Mutational analysis of a nanobody designed against flea Uxt

A single histidine lay among the leucines, lysines and tyrosines of a helical site on Uxt, a putative transcriptional regulator from fleas (Pulicidae). A nanobody directed at this site was mutated stepwise, and each variant was compared with the current lead, initially the starting design. All structures and binding effects reported here were predicted, not measured.

Target sequence: MASETKEKVAACEIYINDVLRESLKAIEECLMKVNQEITEYIELKHSLEHIQNEPNGPFKSQMDIGCGFHIQTKVEDVSKVLINIGLDIYLEFTIPEALKFLDNRIKKLTEHTTKLRDKSAKTKAHIKLLLVYIGQMEKF

Starting nanobody: QVQLVESGGGLVQAGGSLRLSCAASGSTFGIIAMGWYRQAPGKQRELVAAIWSDGWTYYADSVKGRFTLSRDNAKNTVYLQMNSLKPEDTAVYYCNVFPSNDYWGQGTQVTVSS

Predicted structure:
Amino acid sequence: MASETKEKVAACEIYINDVLRESLKAIEECLMKVNQEITEYIELKHSLEHIQNEPNGPFKSQMDIGCGFHIQTKVEDVSKVLINIGLDIYLEFTIPEALKFLDNRIKKLTEHTTKLRDKSAKTKAHIKLLLVYIGQMEKF
Amino acid sequence: QVQLVESGGGLVQAGGSLRLSCAASGSTFGIIAMGWYRQAPGKQRELVAAIWSDGWTYYADSVKGRFTLSRDNAKNTVYLQMNSLKPEDTAVYYCNVFPSNDYWGQGTQVTVSS
């Protein structure tokens, strides 16, 4: 009886630490990376919106535009951007096309963060569930 | 593998009662515990009550004496009887099993008016 209880507590502690906390850490690391990617895309979107709103003066400011851009040597080429669509594959977009792509990408990544937060909440809920059980078992 | 359906929520006046149901279907083998959680707007999801396979039950301090878990083994259903409801009990209530799938269900809304 007491020996079986101690075995159950030890098994719960191992599962919490080796499975649930590791899973939580992995989820939180993924969430951090996705949030950073969202932030970078939002910043790029704002930069492209600025260029779109100032077509006659934007060439100098285009050299300040963030990651994913390839600086063009011709004036007519400043209306186009290269965007990393994954796996270091770049596609050429007009500004309106780039804005559409970024809106869709931001939406998809945001949906992904919602799913990751749901998984994180579930993992935390299971940790709490096991901790209250361990607390009860250790009283006896 | 296991599917959980929450039901029984609604609008009730303070001091009233509601009974929530969590019906499990599919493969229930290996389930160790079932818990009820709640989430009020702007707050984190909190464990409200739980029942383990060995029969032990847990109640959060905020609901002790007012909420009671029960089980209908024939229907694979766990009930949360909520009495003496207060406005602070207003939340979406979720059930979950351990070990479980990666996702929460949609939950059932409980609203307690003063």

Residues were numbered sequentially along each chain, not by an antibody convention.

1. N101T/D102S altered two CDR3 residues that engaged target K122, N101 through a backbone hydrogen bond and D102 through a salt bridge. When modeled, the pair appeared to impair binding severely. The variant could not be placed reliably on the target. Losing an acid beside a lysine-rich helix may have contributed, but the two mutations were not separated.

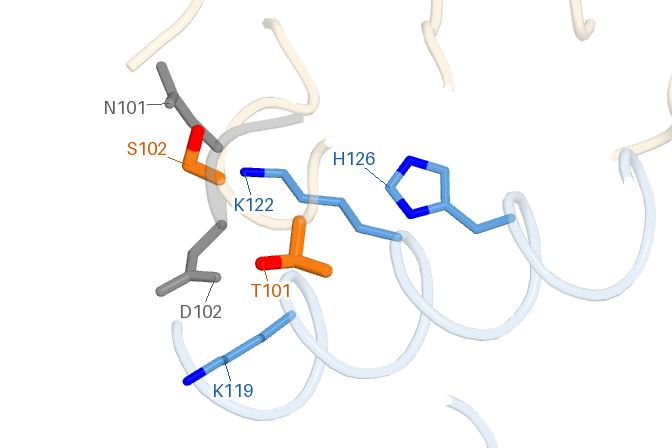
N101T/D102S near target K119, K122 and H126, with old side chains in gray, new ones in orange and target residues in blue. The close-ups each come from a single predicted structure, whose polar contacts are dashed; the text counts only contacts that most of the models share.

2. Y103R replaced a CDR3 tyrosine that rested against target K119. Predicted binding trailed that of the current lead. No dependable binding geometry emerged, possibly because the added positive charge was repelled by target K119 and K122.

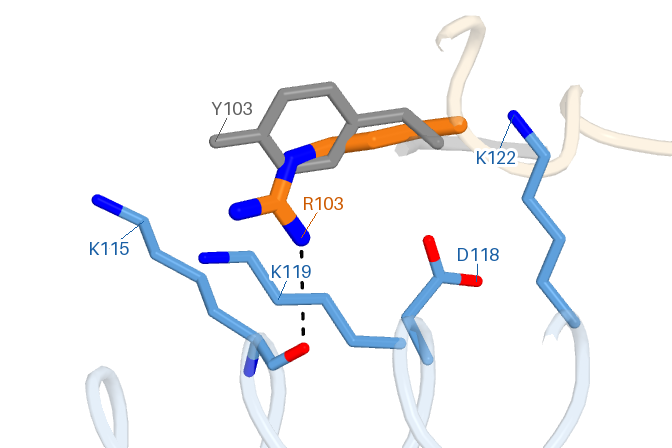
Y103R with target K115, D118, K119 and K122.

3. F98L/N101R changed the phenylalanine that contacted target Y15, H126, L129 and L130, along with the asparagine whose backbone bonded to K122. The mutations left the nanobody a much weaker predicted binder. Its position was uncertain; either the loss of the ring or a new cation near K122 could have been responsible.

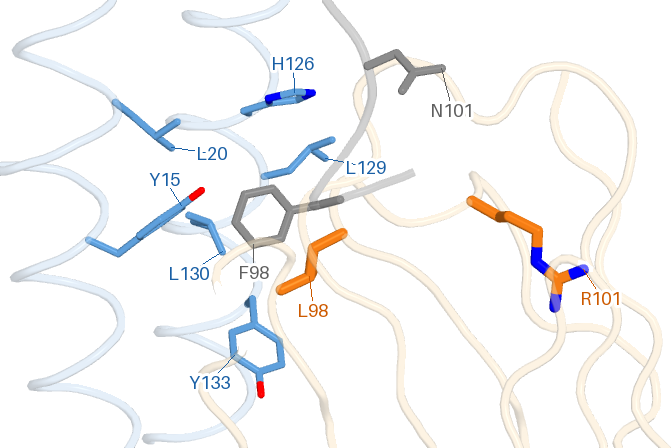
F98L/N101R with target Y15, H126, L129 and L130.

4. D102E lengthened the acid that paired with target K122. The mutation seemed binding-neutral in the prediction and was not kept. E102 made a backbone hydrogen bond to K122 in place of the salt bridge, suggesting that this particular ion pair was dispensable, at least while the negative charge remained.

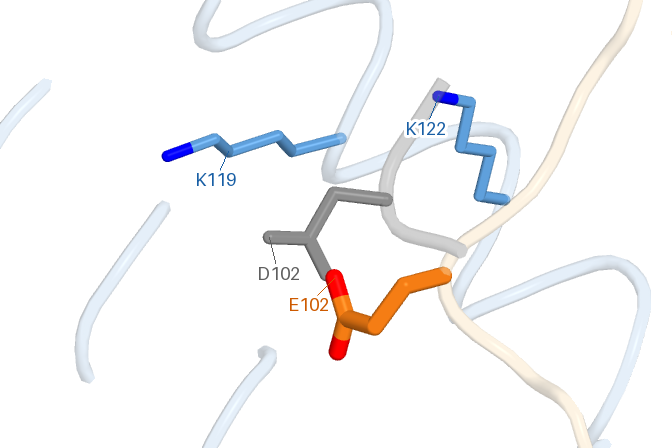
D102E with target K119 and K122.

5. N96L replaced an asparagine at the base of CDR3 that only grazed target K122 and H126. Binding was computed to be stronger than that of the current lead, and the variant took its place. L96 packed against target A125, H126 and L129, probably filling a largely nonpolar space that the polar amide had used poorly. Nearby, binder R45 gained contact with A121, and Y103 packed on K122 and bonded to it through the backbone. Binder W104 lost its hydrogen bond to the D118 backbone and its packing on A121 and K122.

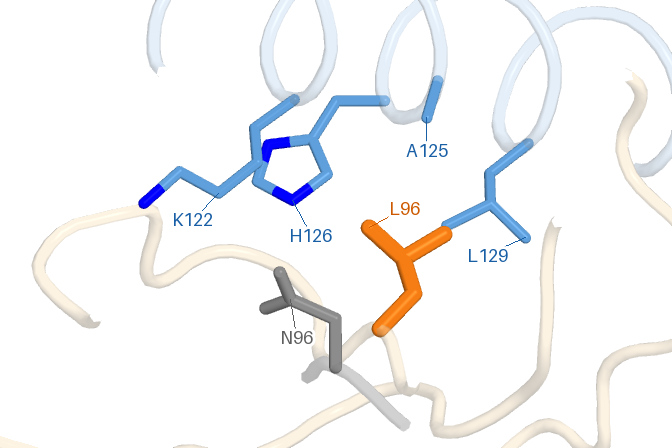
N96L with target K122, A125, H126 and L129.

6. L96F enlarged the leucine that now lay against target A125, H126 and L129. In the model, this appeared to impair binding greatly. No credible complex was obtained, which suggested that hydrophobicity alone was insufficient and that a rigid ring did not fit so close to the helix.

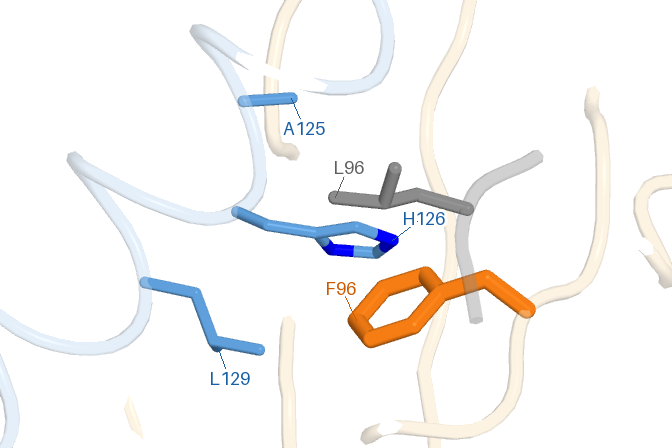
L96F with target A125, H126 and L129.

7. P99S removed a CDR3 proline that made only marginal contact with target Y15 and H126. Predicted binding fell far behind that of the current lead, and the variant had no well-defined placement. Such slight contacts did not explain the loss; the proline may instead have held the loop in shape.

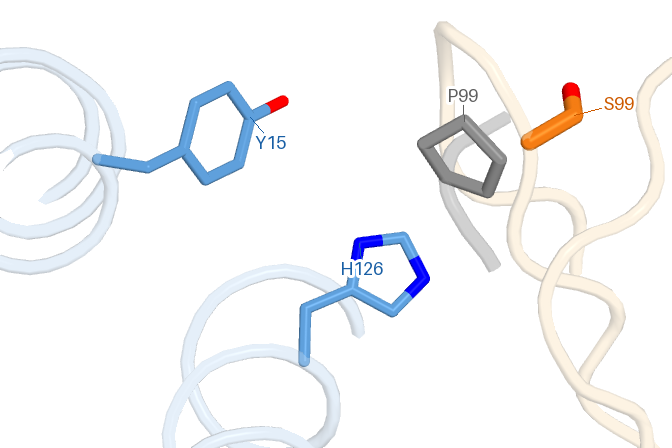
P99S superposed on the earlier design's pose, with target Y15 and H126.

8. P99R put a long, charged side chain at the same position, on the fringe of target Y15 and H126. It left the nanobody a far weaker binder in the prediction, again without a reliable pose. The similar results with serine and arginine pointed to a need for proline's backbone constraint.

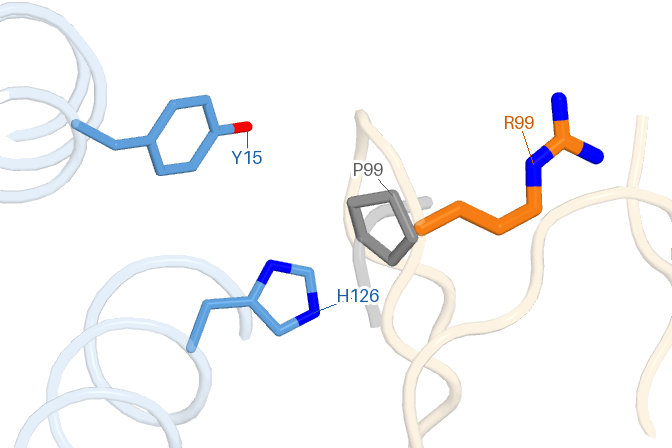
P99R superposed on the earlier design's pose, with target Y15 and H126.

9. W52A/S100Y truncated the CDR2 tryptophan that covered target L129, L130 and Y133 and enlarged a CDR3 serine that skimmed H126. The pair seemed to hurt modeled binding badly, and the complex was poorly defined. Stripping the indole from a hydrophobic patch was a plausible cause, although crowding by the new tyrosine could not be excluded.

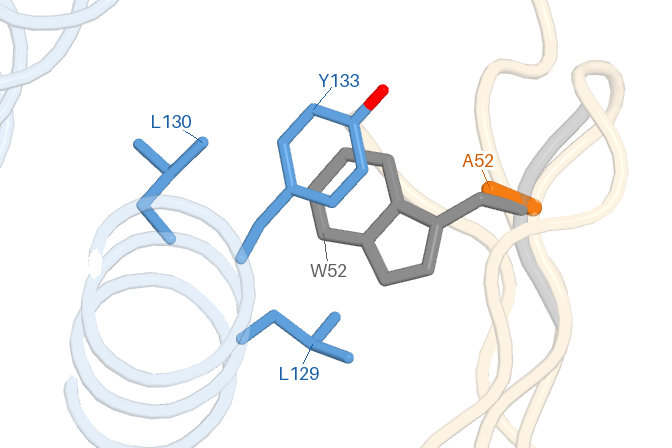
W52A superposed on the earlier design's pose, with target L129, L130 and Y133.

10. F98H/Y103H replaced two CDR3 aromatics: F98, which touched target Y15, H126, L129 and L130, and Y103, which packed on K122 and bonded to it through the backbone. Predicted binding was stronger than that of the current lead, so both mutations were carried forward with N96L. H98 gave up L129 but kept the other packing and added a hydrogen bond to H126, while H103 made no persistent contact. Binder P99 and S100 engaged Y15 through packing and a backbone hydrogen bond, respectively, and R45 reached K124. The V97 backbone bond to H126 and the W104 contacts with K115 and D118 were lost. A ring that could both pack and hydrogen-bond may have suited this partly polar spot, but neither mutation was tested alone.

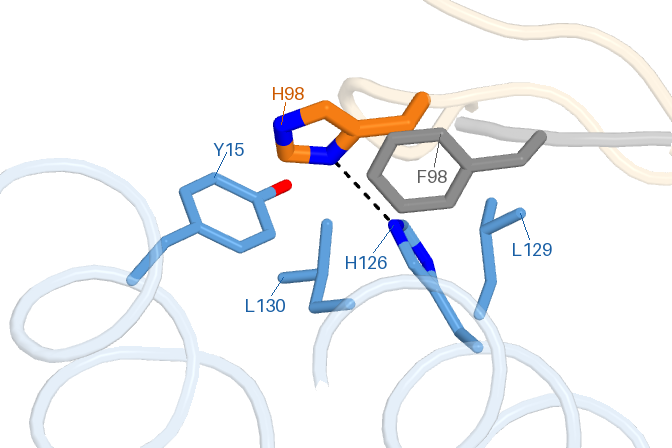
F98H with target Y15, H126, L129 and L130.

11. W52Y/L96N changed the tryptophan lying on target C12, L129, L130 and Y133 and reverted the leucine lying on K122, A125, H126 and L129. As modeled, the combination appeared to impair binding severely. The nanobody adopted a different pose, in which Y52 bonded to the backbone of target I85 and G86 and packed on I85, L87 and R105, while N96 had no stable partner. Reducing two hydrophobic contacts at once probably undermined the original arrangement.

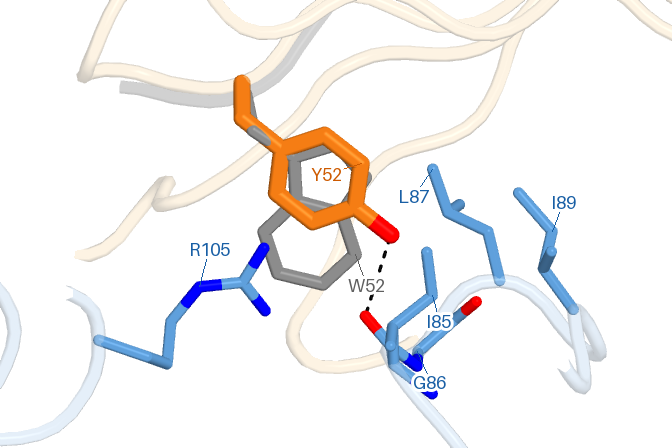
W52Y with target I85, G86, L87 and R105, the earlier binder superposed on the variant's pose.

12. Y58S shortened a CDR2 tyrosine whose only packing partner was target V132. Computed binding trailed that of the current lead by a wide margin. S58 hardly reached V132, binder R45 lost A121 and K124, and Y37 lost K122. New contacts from binder Y37 and W104 to A125 and from W56 to M137 evidently did not compensate. The ring probably covered the valine and steadied this edge of the interface.

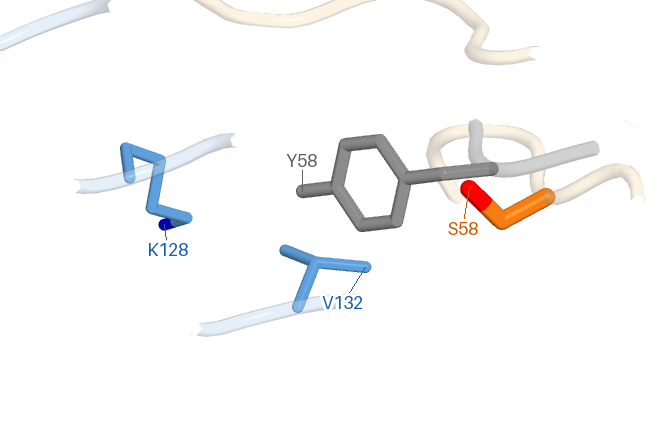
Y58S with target K128 and V132.

13. L96Y introduced a phenol ring where leucine contacted target K122, A125, H126 and L129. It left the nanobody a much poorer predicted binder. The pose changed, with Y96 against target L87. As with phenylalanine, the ring was probably too bulky for the original space.

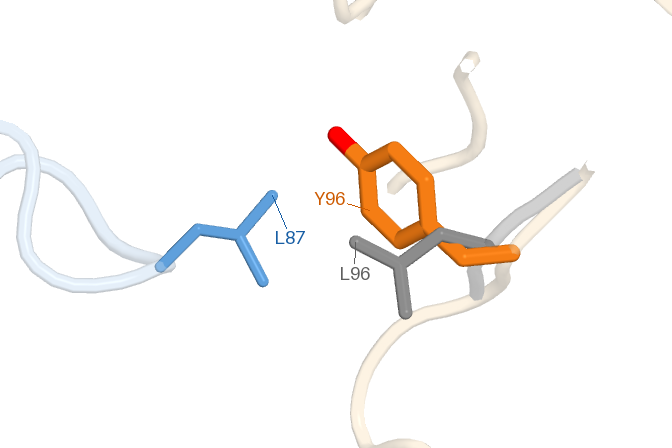
L96Y with target L87, the earlier binder superposed on the variant's pose.

14. L96R placed a positive charge in the same space beside target K122, A125, H126 and L129. This seemed to hurt predicted binding greatly. The nanobody was repositioned, and R96 only brushed target L87. Burying a long cation next to K122 would likely have been costly.

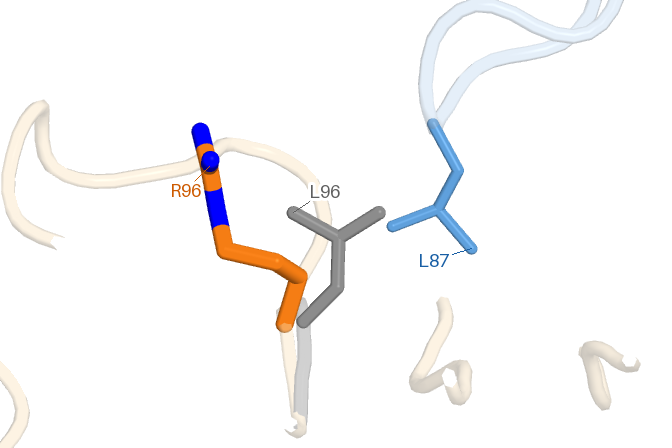
L96R with target L87, the earlier binder superposed on the variant's pose.

15. W52I/N101Y replaced the tryptophan spanning target C12, L129, L130 and Y133 and an asparagine now in only slight contact with K122. Modeled binding was far weaker than that of the current lead, and no trustworthy pose was found. Isoleucine, though hydrophobic, may have been too small to cover the patch, but the effect of N101Y was not isolated.

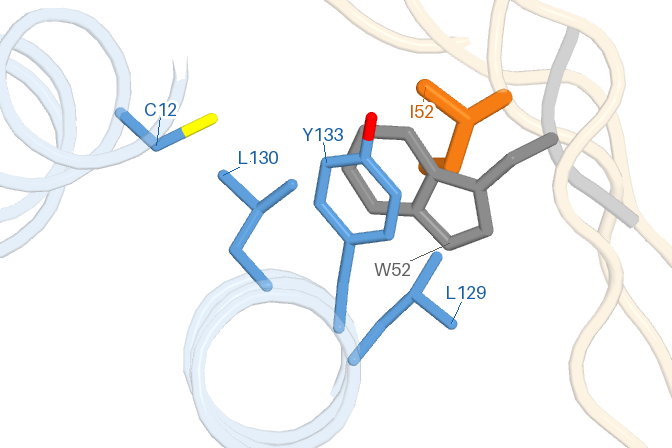
W52I with target C12, L129, L130 and Y133.

16. L96K/S100D put charges in place of the leucine against target K122, A125, H126 and L129 and the serine whose backbone and side chain bonded to Y15. The pair appeared to impair binding sharply in the model. In the altered pose, K96 lay on target L87 and D100 scarcely met K33. Lysine may have been as unsuitable as arginine at position 96, and the loss of the serine could have added to the penalty.

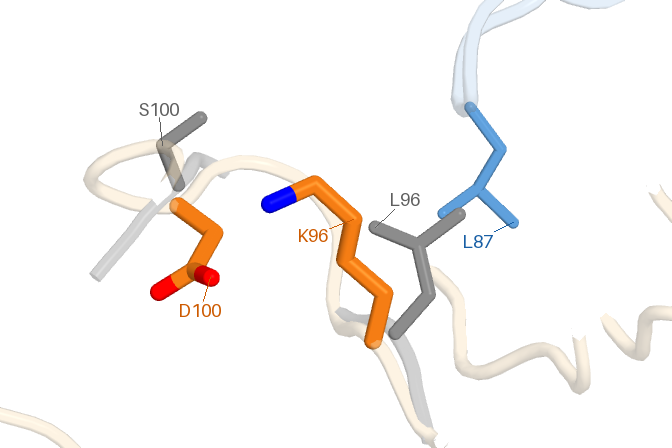
L96K/S100D with target L87, the earlier binder superposed on the variant's pose.

17. Y58S/V97A shortened the tyrosine on target V132 and a CDR3 valine that lightly touched H126. Predicted binding fell well short of that of the current lead. Both new residues made only faint contact with those partners. Binder D102 gained a salt bridge to K119, but R45 lost K124 and D54 no longer packed on Y133. Y58S alone had produced a large loss, so it could account for this result.

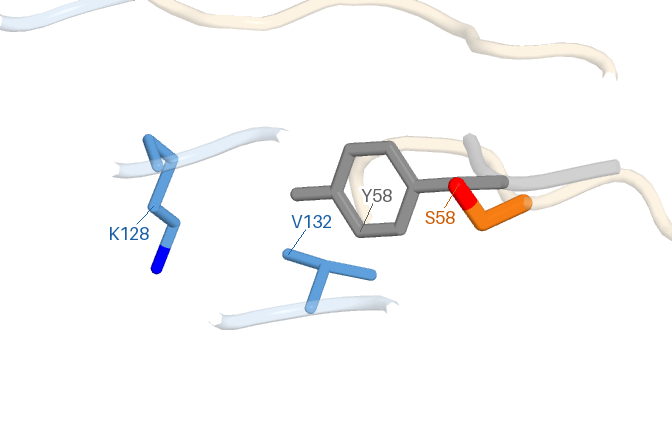
Y58S with target K128 and V132.

The best design was N96L/F98H/Y103H, from variant 10. It was predicted to bind far better than the starting nanobody, with moderate confidence in the modeled interface.

Final nanobody: QVQLVESGGGLVQAGGSLRLSCAASGSTFGIIAMGWYRQAPGKQRELVAAIWSDGWTYYADSVKGRFTLSRDNAKNTVYLQMNSLKPEDTAVYYCLVHPSNDHWGQGTQVTVSS

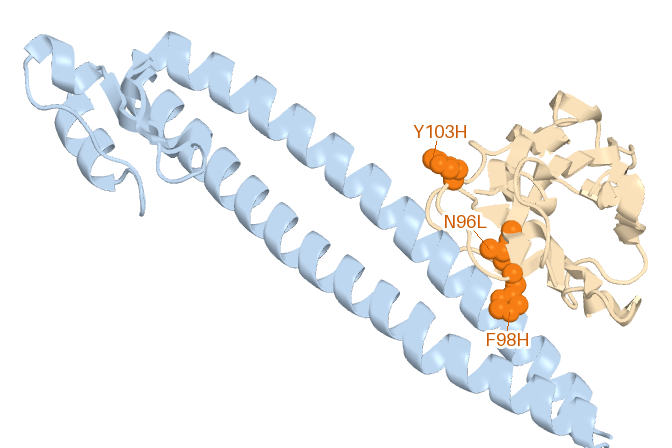
The final complex, with the target in pale blue, the binder in pale orange and side chains that differ from the start as orange spheres.

Overall, the predictions favored a binder that covered the target helix from A121 to Q136 with well-fitted nonpolar and aromatic side chains. At binder position 96 they favored leucine against target A125, H126 and L129 over asparagine, aromatic rings or cations. Position 98 appeared to suit a ring, with histidine, introduced alongside H103, also bonding to target H126. P99 probably shaped the loop from which S100 bonded to target Y15.

In CDR2, the predictions favored keeping Y58 on target V132 and W52 on L129, L130 and Y133, although W52 was changed only in double mutants. Binder A33, D54 and W56 and framework residues Y37, R45, L47 and W104 completed the interface but were not varied. Either acid served at position 102. The changes to avoid, by these predictions, were shrinking the CDR2 aromatics, replacing P99, crowding position 96 and adding positive charge near target K119 and K122.